Designing a nanobody against a Brenneria CdiI protein

An asparagine on a target helix was the most distinctive residue of the starting site, meeting the binder through both hydrogen bonds and packing. The target was a CdiI immunity protein domain-containing protein from Brenneria, possibly one domain of it. All structures and binding changes here came from a computational model, not from measurement.

Target sequence: MDDYPLLRNLIGAYFNQDIDIIAGTDSFEGQVEYYLADASEGFLRALTAEMDEFEARHPGELDDAFMQTFHPEVEIDDVGQFFADFRAIIQSKRNV

Starting nanobody: EVQLVESGGGLVQAGGSLRLSCVASGIASIGGFLAWYRQPPGNERDWVATIFGVFATYADSVKGRFTVSRDNAKNTLYLQMNSLEPEDTATYYCWDVDNAIWGQGTLVTVSS

Numbering ran sequentially along each chain, without an antibody scheme. Binder Phe33 in CDR1 lay against target Pro5, Leu6, Asn9 and Phe43. In CDR2, Thr50 and the Phe55 backbone hydrogen-bonded to that asparagine, Asn9, with Phe52 and Thr57 adding packing. Framework Trp47 and CDR3 Trp95 and Val97 completed the interface. Each variant was compared with its parent, the best design so far.

1. Once G31N/V97A was made, the predicted interaction with the target was strengthened. Position 31 in CDR1 had no lasting target contact before or after. In CDR3, Val97 had rested on target Leu6, whereas the smaller alanine only grazed Leu6 and Gly42. These contacts did not explain the gain. Both mutations were carried forward.

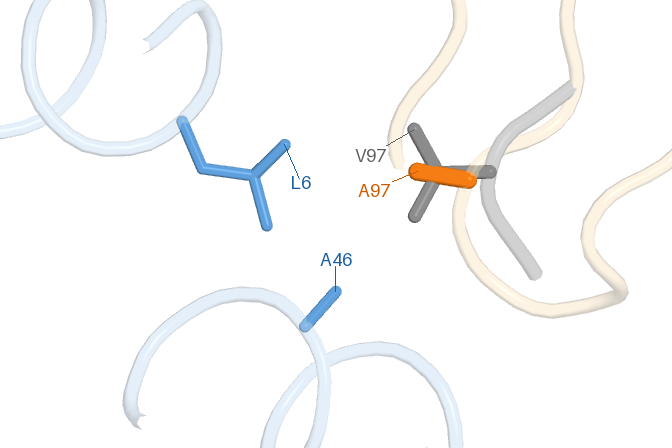
V97A beside target Leu6 and Ala46, with the old side chain gray, the new one orange and target residues blue. Here and below, any dashes link polar atoms that lie close in one sampled model; some don't hold up in repeat predictions, and the text doesn't count them.

2. All told, the F33D/D98E variant was predicted to bind far more weakly. It could not be placed reliably on the target. In the parent, binder Phe33 covered a largely nonpolar patch, and Asp98 in CDR3 hydrogen-bonded to target Ser40. Burying a carboxylate in that patch was probably costly, although lengthening residue 98 may also have mattered.

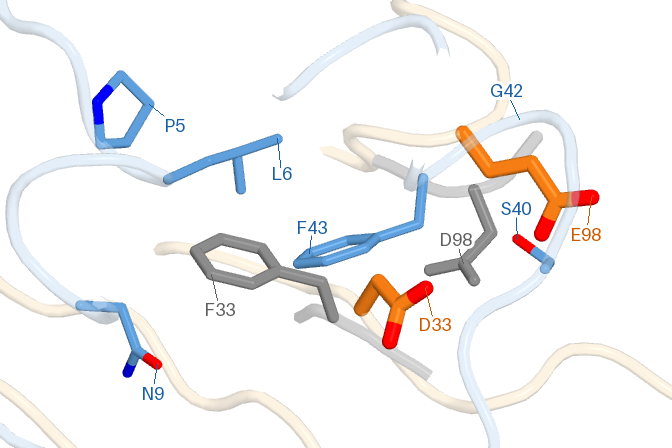
F33D/D98E with target Pro5, Leu6, Asn9, Ser40 and Phe43.

3. With T50P/D98N, the binder's modelled hold on the target loosened greatly. No trustworthy complex emerged. Proline lacked the hydroxyl with which binder Thr50 could bond to target Asn9, and it may have distorted the start of CDR2. The simultaneous loss of charge at position 98 left the blame unassigned.

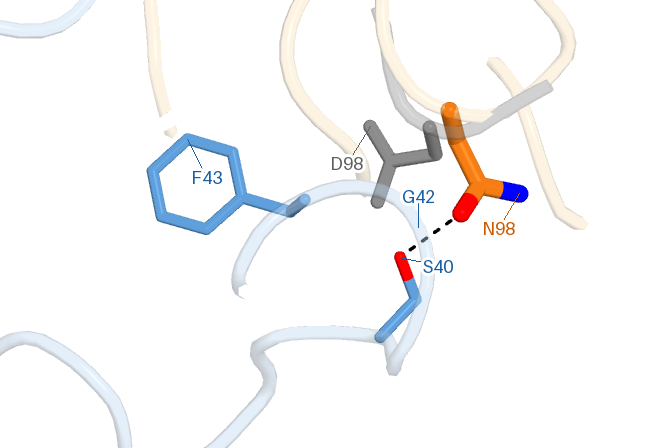
D98N with target Ser40, Gly42 and Phe43.

4. What I51V/F52D did to predicted binding was weaken it severely. Binder Ile51 had only brushed target Asn9, but Phe52 had lain against target Tyr35, Ala39 and Phe43. A small acid seemed a poor match for that hydrophobic surface, though the new arrangement was too uncertain to inspect.

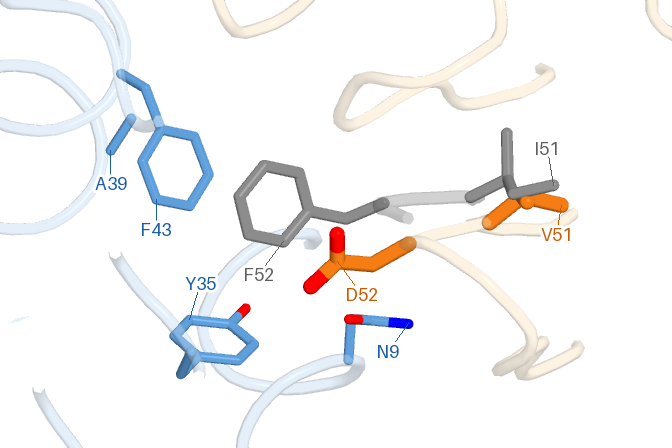
I51V/F52D with target Asn9, Tyr35, Ala39 and Phe43.

5. Once G53K/V54I was made, the computed interaction was greatly strengthened. Neither CDR2 position had previously held a steady contact. Lys53 now hydrogen-bonded to the backbone of target Tyr34, Tyr35 and Ala37, where a helix gave way to a loop, while Ile54 remained unengaged. A long side chain ending in an amine plausibly suited the carbonyls there, although lysine was not tested alone. This variant became the parent.

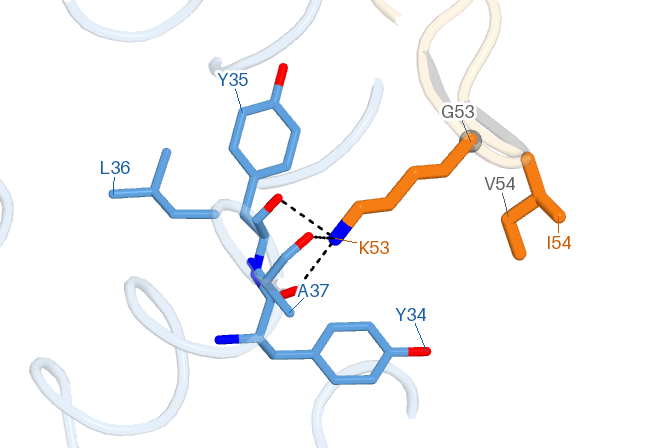
G53K/V54I with target Tyr34, Tyr35, Leu36 and Ala37.

6. All told, the F33I/I51L variant bound much more weakly in the model. Binder Ile33 kept target Leu6 and Phe43 but no longer reached Pro5 or Asn9, and Leu51 merely skimmed Asn9, as isoleucine had. Nearby contacts shifted: binder Thr50 left target Pro5 and bonded to Asn9 through its backbone instead, while binder Trp95 lost target Leu6. Hydrophobicity alone seemed insufficient to replace the broad ring at position 33.

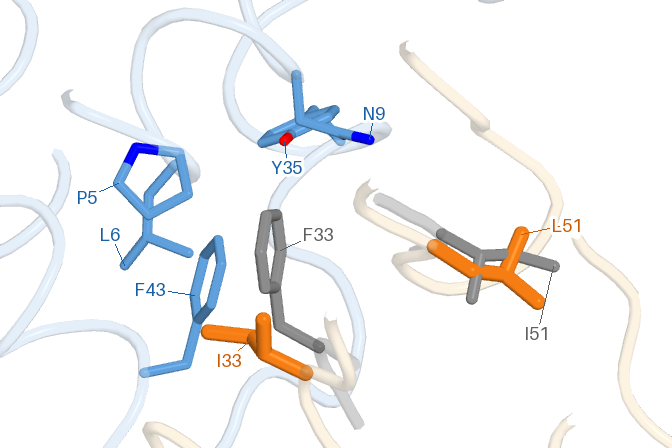
F33I/I51L with target Pro5, Leu6, Asn9 and Phe43.

7. With K53D/A56G, the predicted hold loosened sharply, and the binder had no dependable placement. Aspartate could not donate the hydrogen bonds that binder Lys53 had made to the target backbone. Binder Ala56 had scarcely met target Asn9 and Ala13, but glycine may have made CDR2 more flexible.

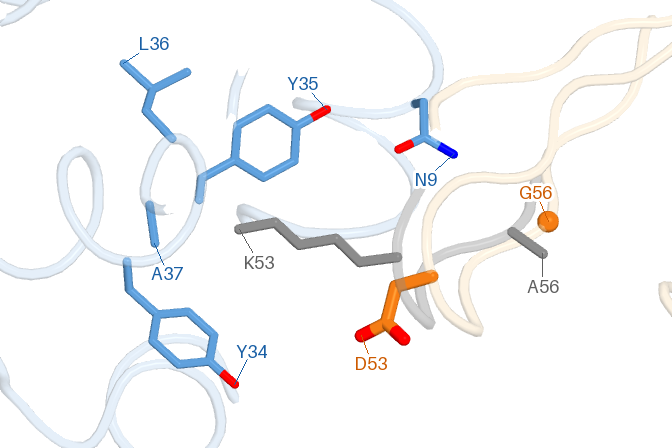
K53D/A56G with target Asn9, Tyr34, Tyr35 and Ala37.

8. What F55L/T57Y did to computed binding was strengthen it. Binder Leu55 gave up target Tyr35, kept its packing on Ala13, Tyr14 and Ile22, and bonded through its backbone to Tyr14 as well as Asn9. Binder Tyr57 stayed on target Asn9 and Gly12 while exchanging Ala13 for Arg8. Binder Phe52 also gained packing and a backbone bond with target Tyr14, although Lys53 lost its bond to target Tyr35. The pair may have let CDR2 settle closer around Tyr14, and both mutations passed into the new parent.

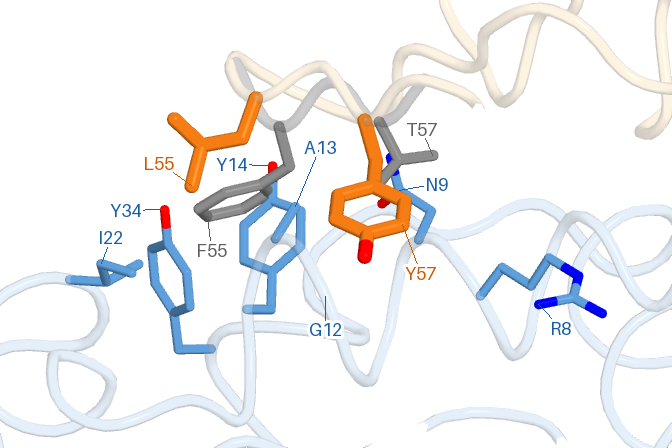
F55L/T57Y with target Arg8, Asn9, Gly12, Ala13, Tyr14 and Ile22.

9. Once F33K/D98L was made, the predicted interaction was badly undermined, leaving no credible binding geometry. Lysine brought a charge to the position facing target Pro5, Leu6 and Phe43. Binder Asp98 had both touched Phe43 and bonded to target Ser40, and a leucine side chain could not supply that bond. Either mismatch could have contributed.

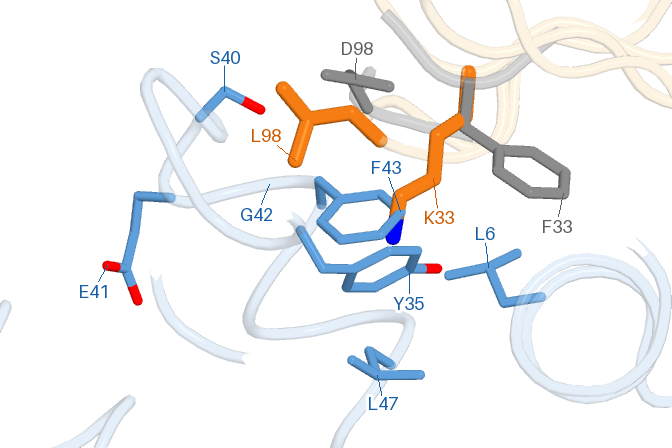
F33K/D98L laid onto the parent's pose, with target Leu6, Tyr35, Ser40 and Phe43.

10. All told, the F52Y/D98Y variant was expected to bind far more weakly. Its contacts could not be established. Binder Phe52 had sat among target Tyr14, Tyr35 and Phe43, where an added hydroxyl might have lacked room or a partner. The bulky ring replacing Asp98 was an equally possible cause.

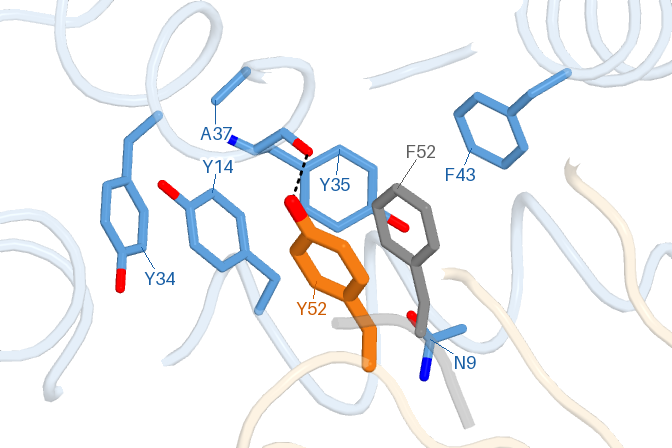
F52Y with target Tyr14, Tyr34, Tyr35 and Phe43.

11. With F33V/K53L, the computed hold loosened drastically, and the model settled on no convincing complex. Valine offered less reach than binder Phe33. Leucine might have imitated the packing of Lys53 against target Tyr14, Tyr34 and Tyr35, but it had no amine for the backbone of Tyr34 and Ala37.

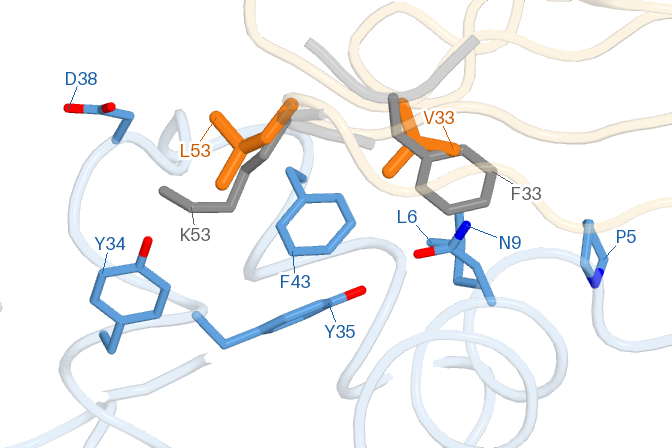
F33V/K53L with target Pro5, Leu6, Tyr34, Tyr35 and Phe43.

12. What I51A/D98N did to modelled binding was weaken it greatly. Binder Asn98 kept the bond to target Ser40 but lost the packing on Phe43, and Ala51 lost a marginal touch on target Asn9. Despite some new contacts elsewhere, binder Phe52 parted from target Tyr14, and framework Tyr37 lost its bond to target Asp3. Ile51 may therefore have supported the shape of CDR2 while hardly meeting the target itself.

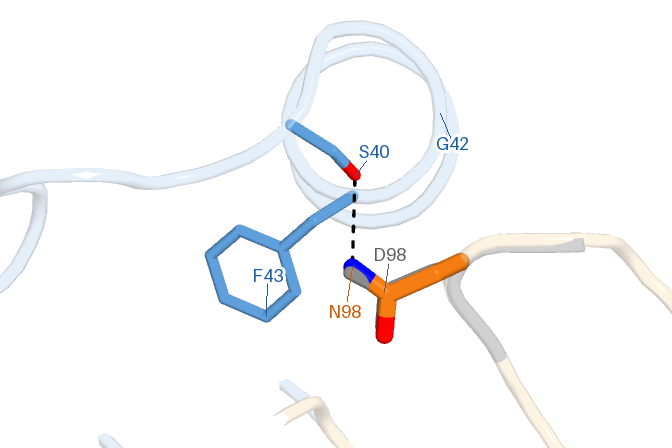
D98N beside target Ser40, Gly42 and Phe43.

13. Once L55F/D98N was made, the predicted interaction was undermined. Restoring binder Phe55 recovered target Tyr35 but gave up Ala13, and the backbone bonds from binder positions 52 and 55 to target Tyr14 disappeared. Binder Asn98 made only glancing contact with target Ser40, Gly42 and Phe43. This fitted a role for the Tyr14 bonds, without separating it from that of Asp98.

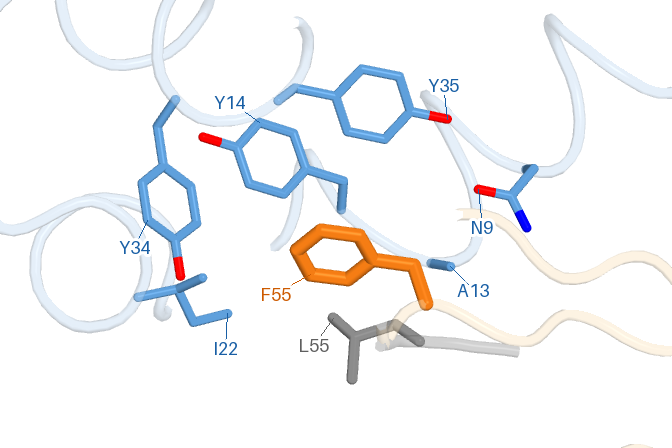
L55F with target Asn9, Ala13, Tyr14, Ile22 and Tyr35.

14. All told, the L55A/Y57W variant was computed to bind more weakly. Binder Ala55 retained its backbone bonds but fell short of target Ala13 and Ile22. Trp57 kept the tyrosine's partners and added Ala13, while binder Phe52 stopped packing against target Tyr14. The larger ring apparently did not make up for the lost packing, or carried a cost of its own.

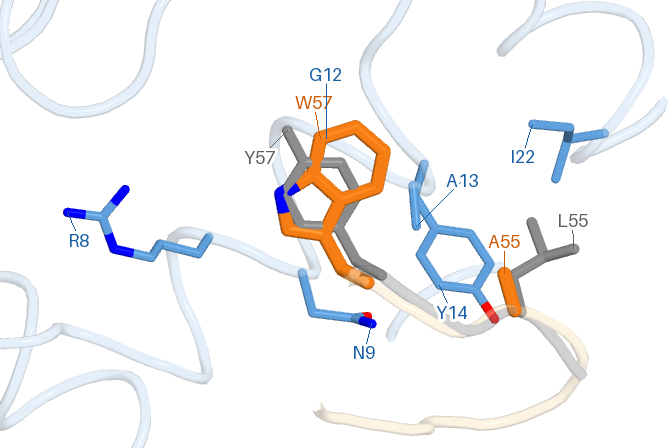
L55A/Y57W with target Arg8, Asn9, Ala13, Tyr14 and Ile22.

15. With I54L/Y57N, the expected hold loosened a great deal. Binder Leu54 preserved the backbone bond to target Tyr14 that Ile54 made in this parent. Asn57 formed hydrogen bonds to target Asn9 and the Arg8 backbone but lost the packing on Arg8 and Gly12, and binder Lys53 lost its bond to target Tyr34. New polar contacts seemed a poor exchange for a ring lying along the helix.

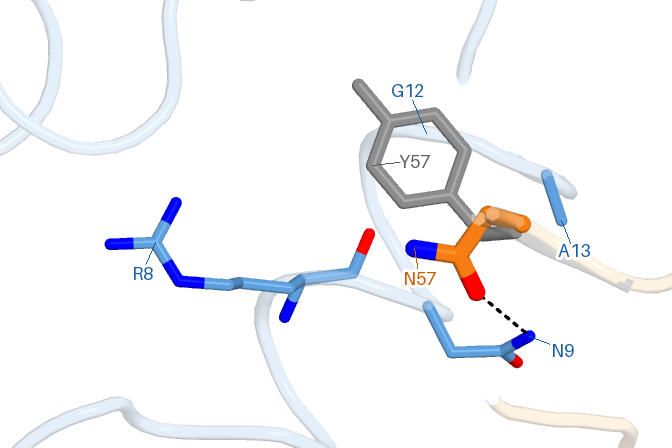
Y57N with target Arg8, Asn9, Gly12 and Ala13.

16. What F33T/D98Q did to predicted binding was weaken it severely, with no reliable structure to interpret. Threonine was probably too small and polar for the patch under binder Phe33. Glutamine changed both the length and the charge of the residue facing target Ser40.

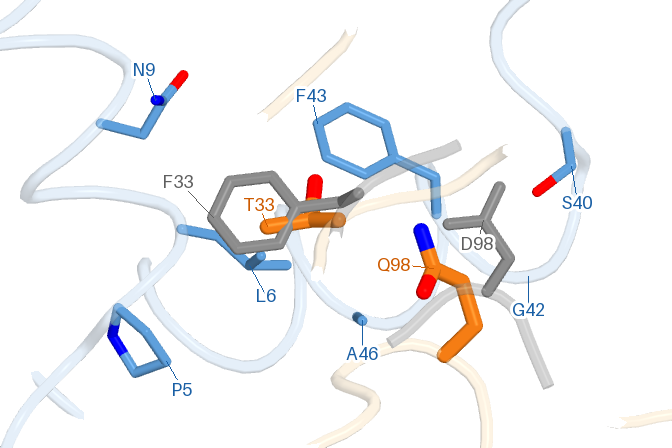
F33T/D98Q with target Pro5, Leu6, Asn9, Ser40 and Phe43.

The best design overall was variant 8, carrying G31N/G53K/V54I/F55L/T57Y/V97A. Its interface was modelled with confidence, and its predicted binding was far stronger than that of the starting nanobody.

Final sequence: EVQLVESGGGLVQAGGSLRLSCVASGIASINGFLAWYRQPPGNERDWVATIFKILAYYADSVKGRFTVSRDNAKNTLYLQMNSLEPEDTATYYCWDADNAIWGQGTLVTVSS

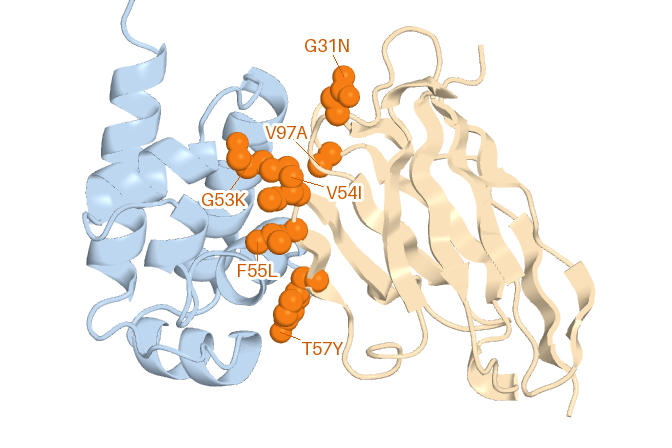
The whole final complex, with the target pale blue, the binder pale orange and side chains that differ from the start as orange spheres.

For this target, the predictions favored phenylalanines at binder positions 33 and 52, the first over target Pro5, Leu6 and Phe43 and the second among Tyr14, Tyr35 and Phe43. They favored a long hydrogen-bond donor, Lys53, for the target backbone at Tyr34 and Ala37, a medium aliphatic Leu55 for target Ala13, Tyr14 and Ile22, and an aromatic Tyr57 across target Arg8, Asn9 and Gly12. Binder Thr50 and Asp98 supplied short polar links to target Asn9 and Ser40, and the CDR2 backbone bonded to target Tyr14.

Because mutations came in pairs, each preference remained an inference. The predictions disfavored variants that put smaller or charged residues in place of the binder's rings at 33 and 52, removed the amine at 53, shrank Leu55 or Tyr57, or replaced Ile51 or Asp98.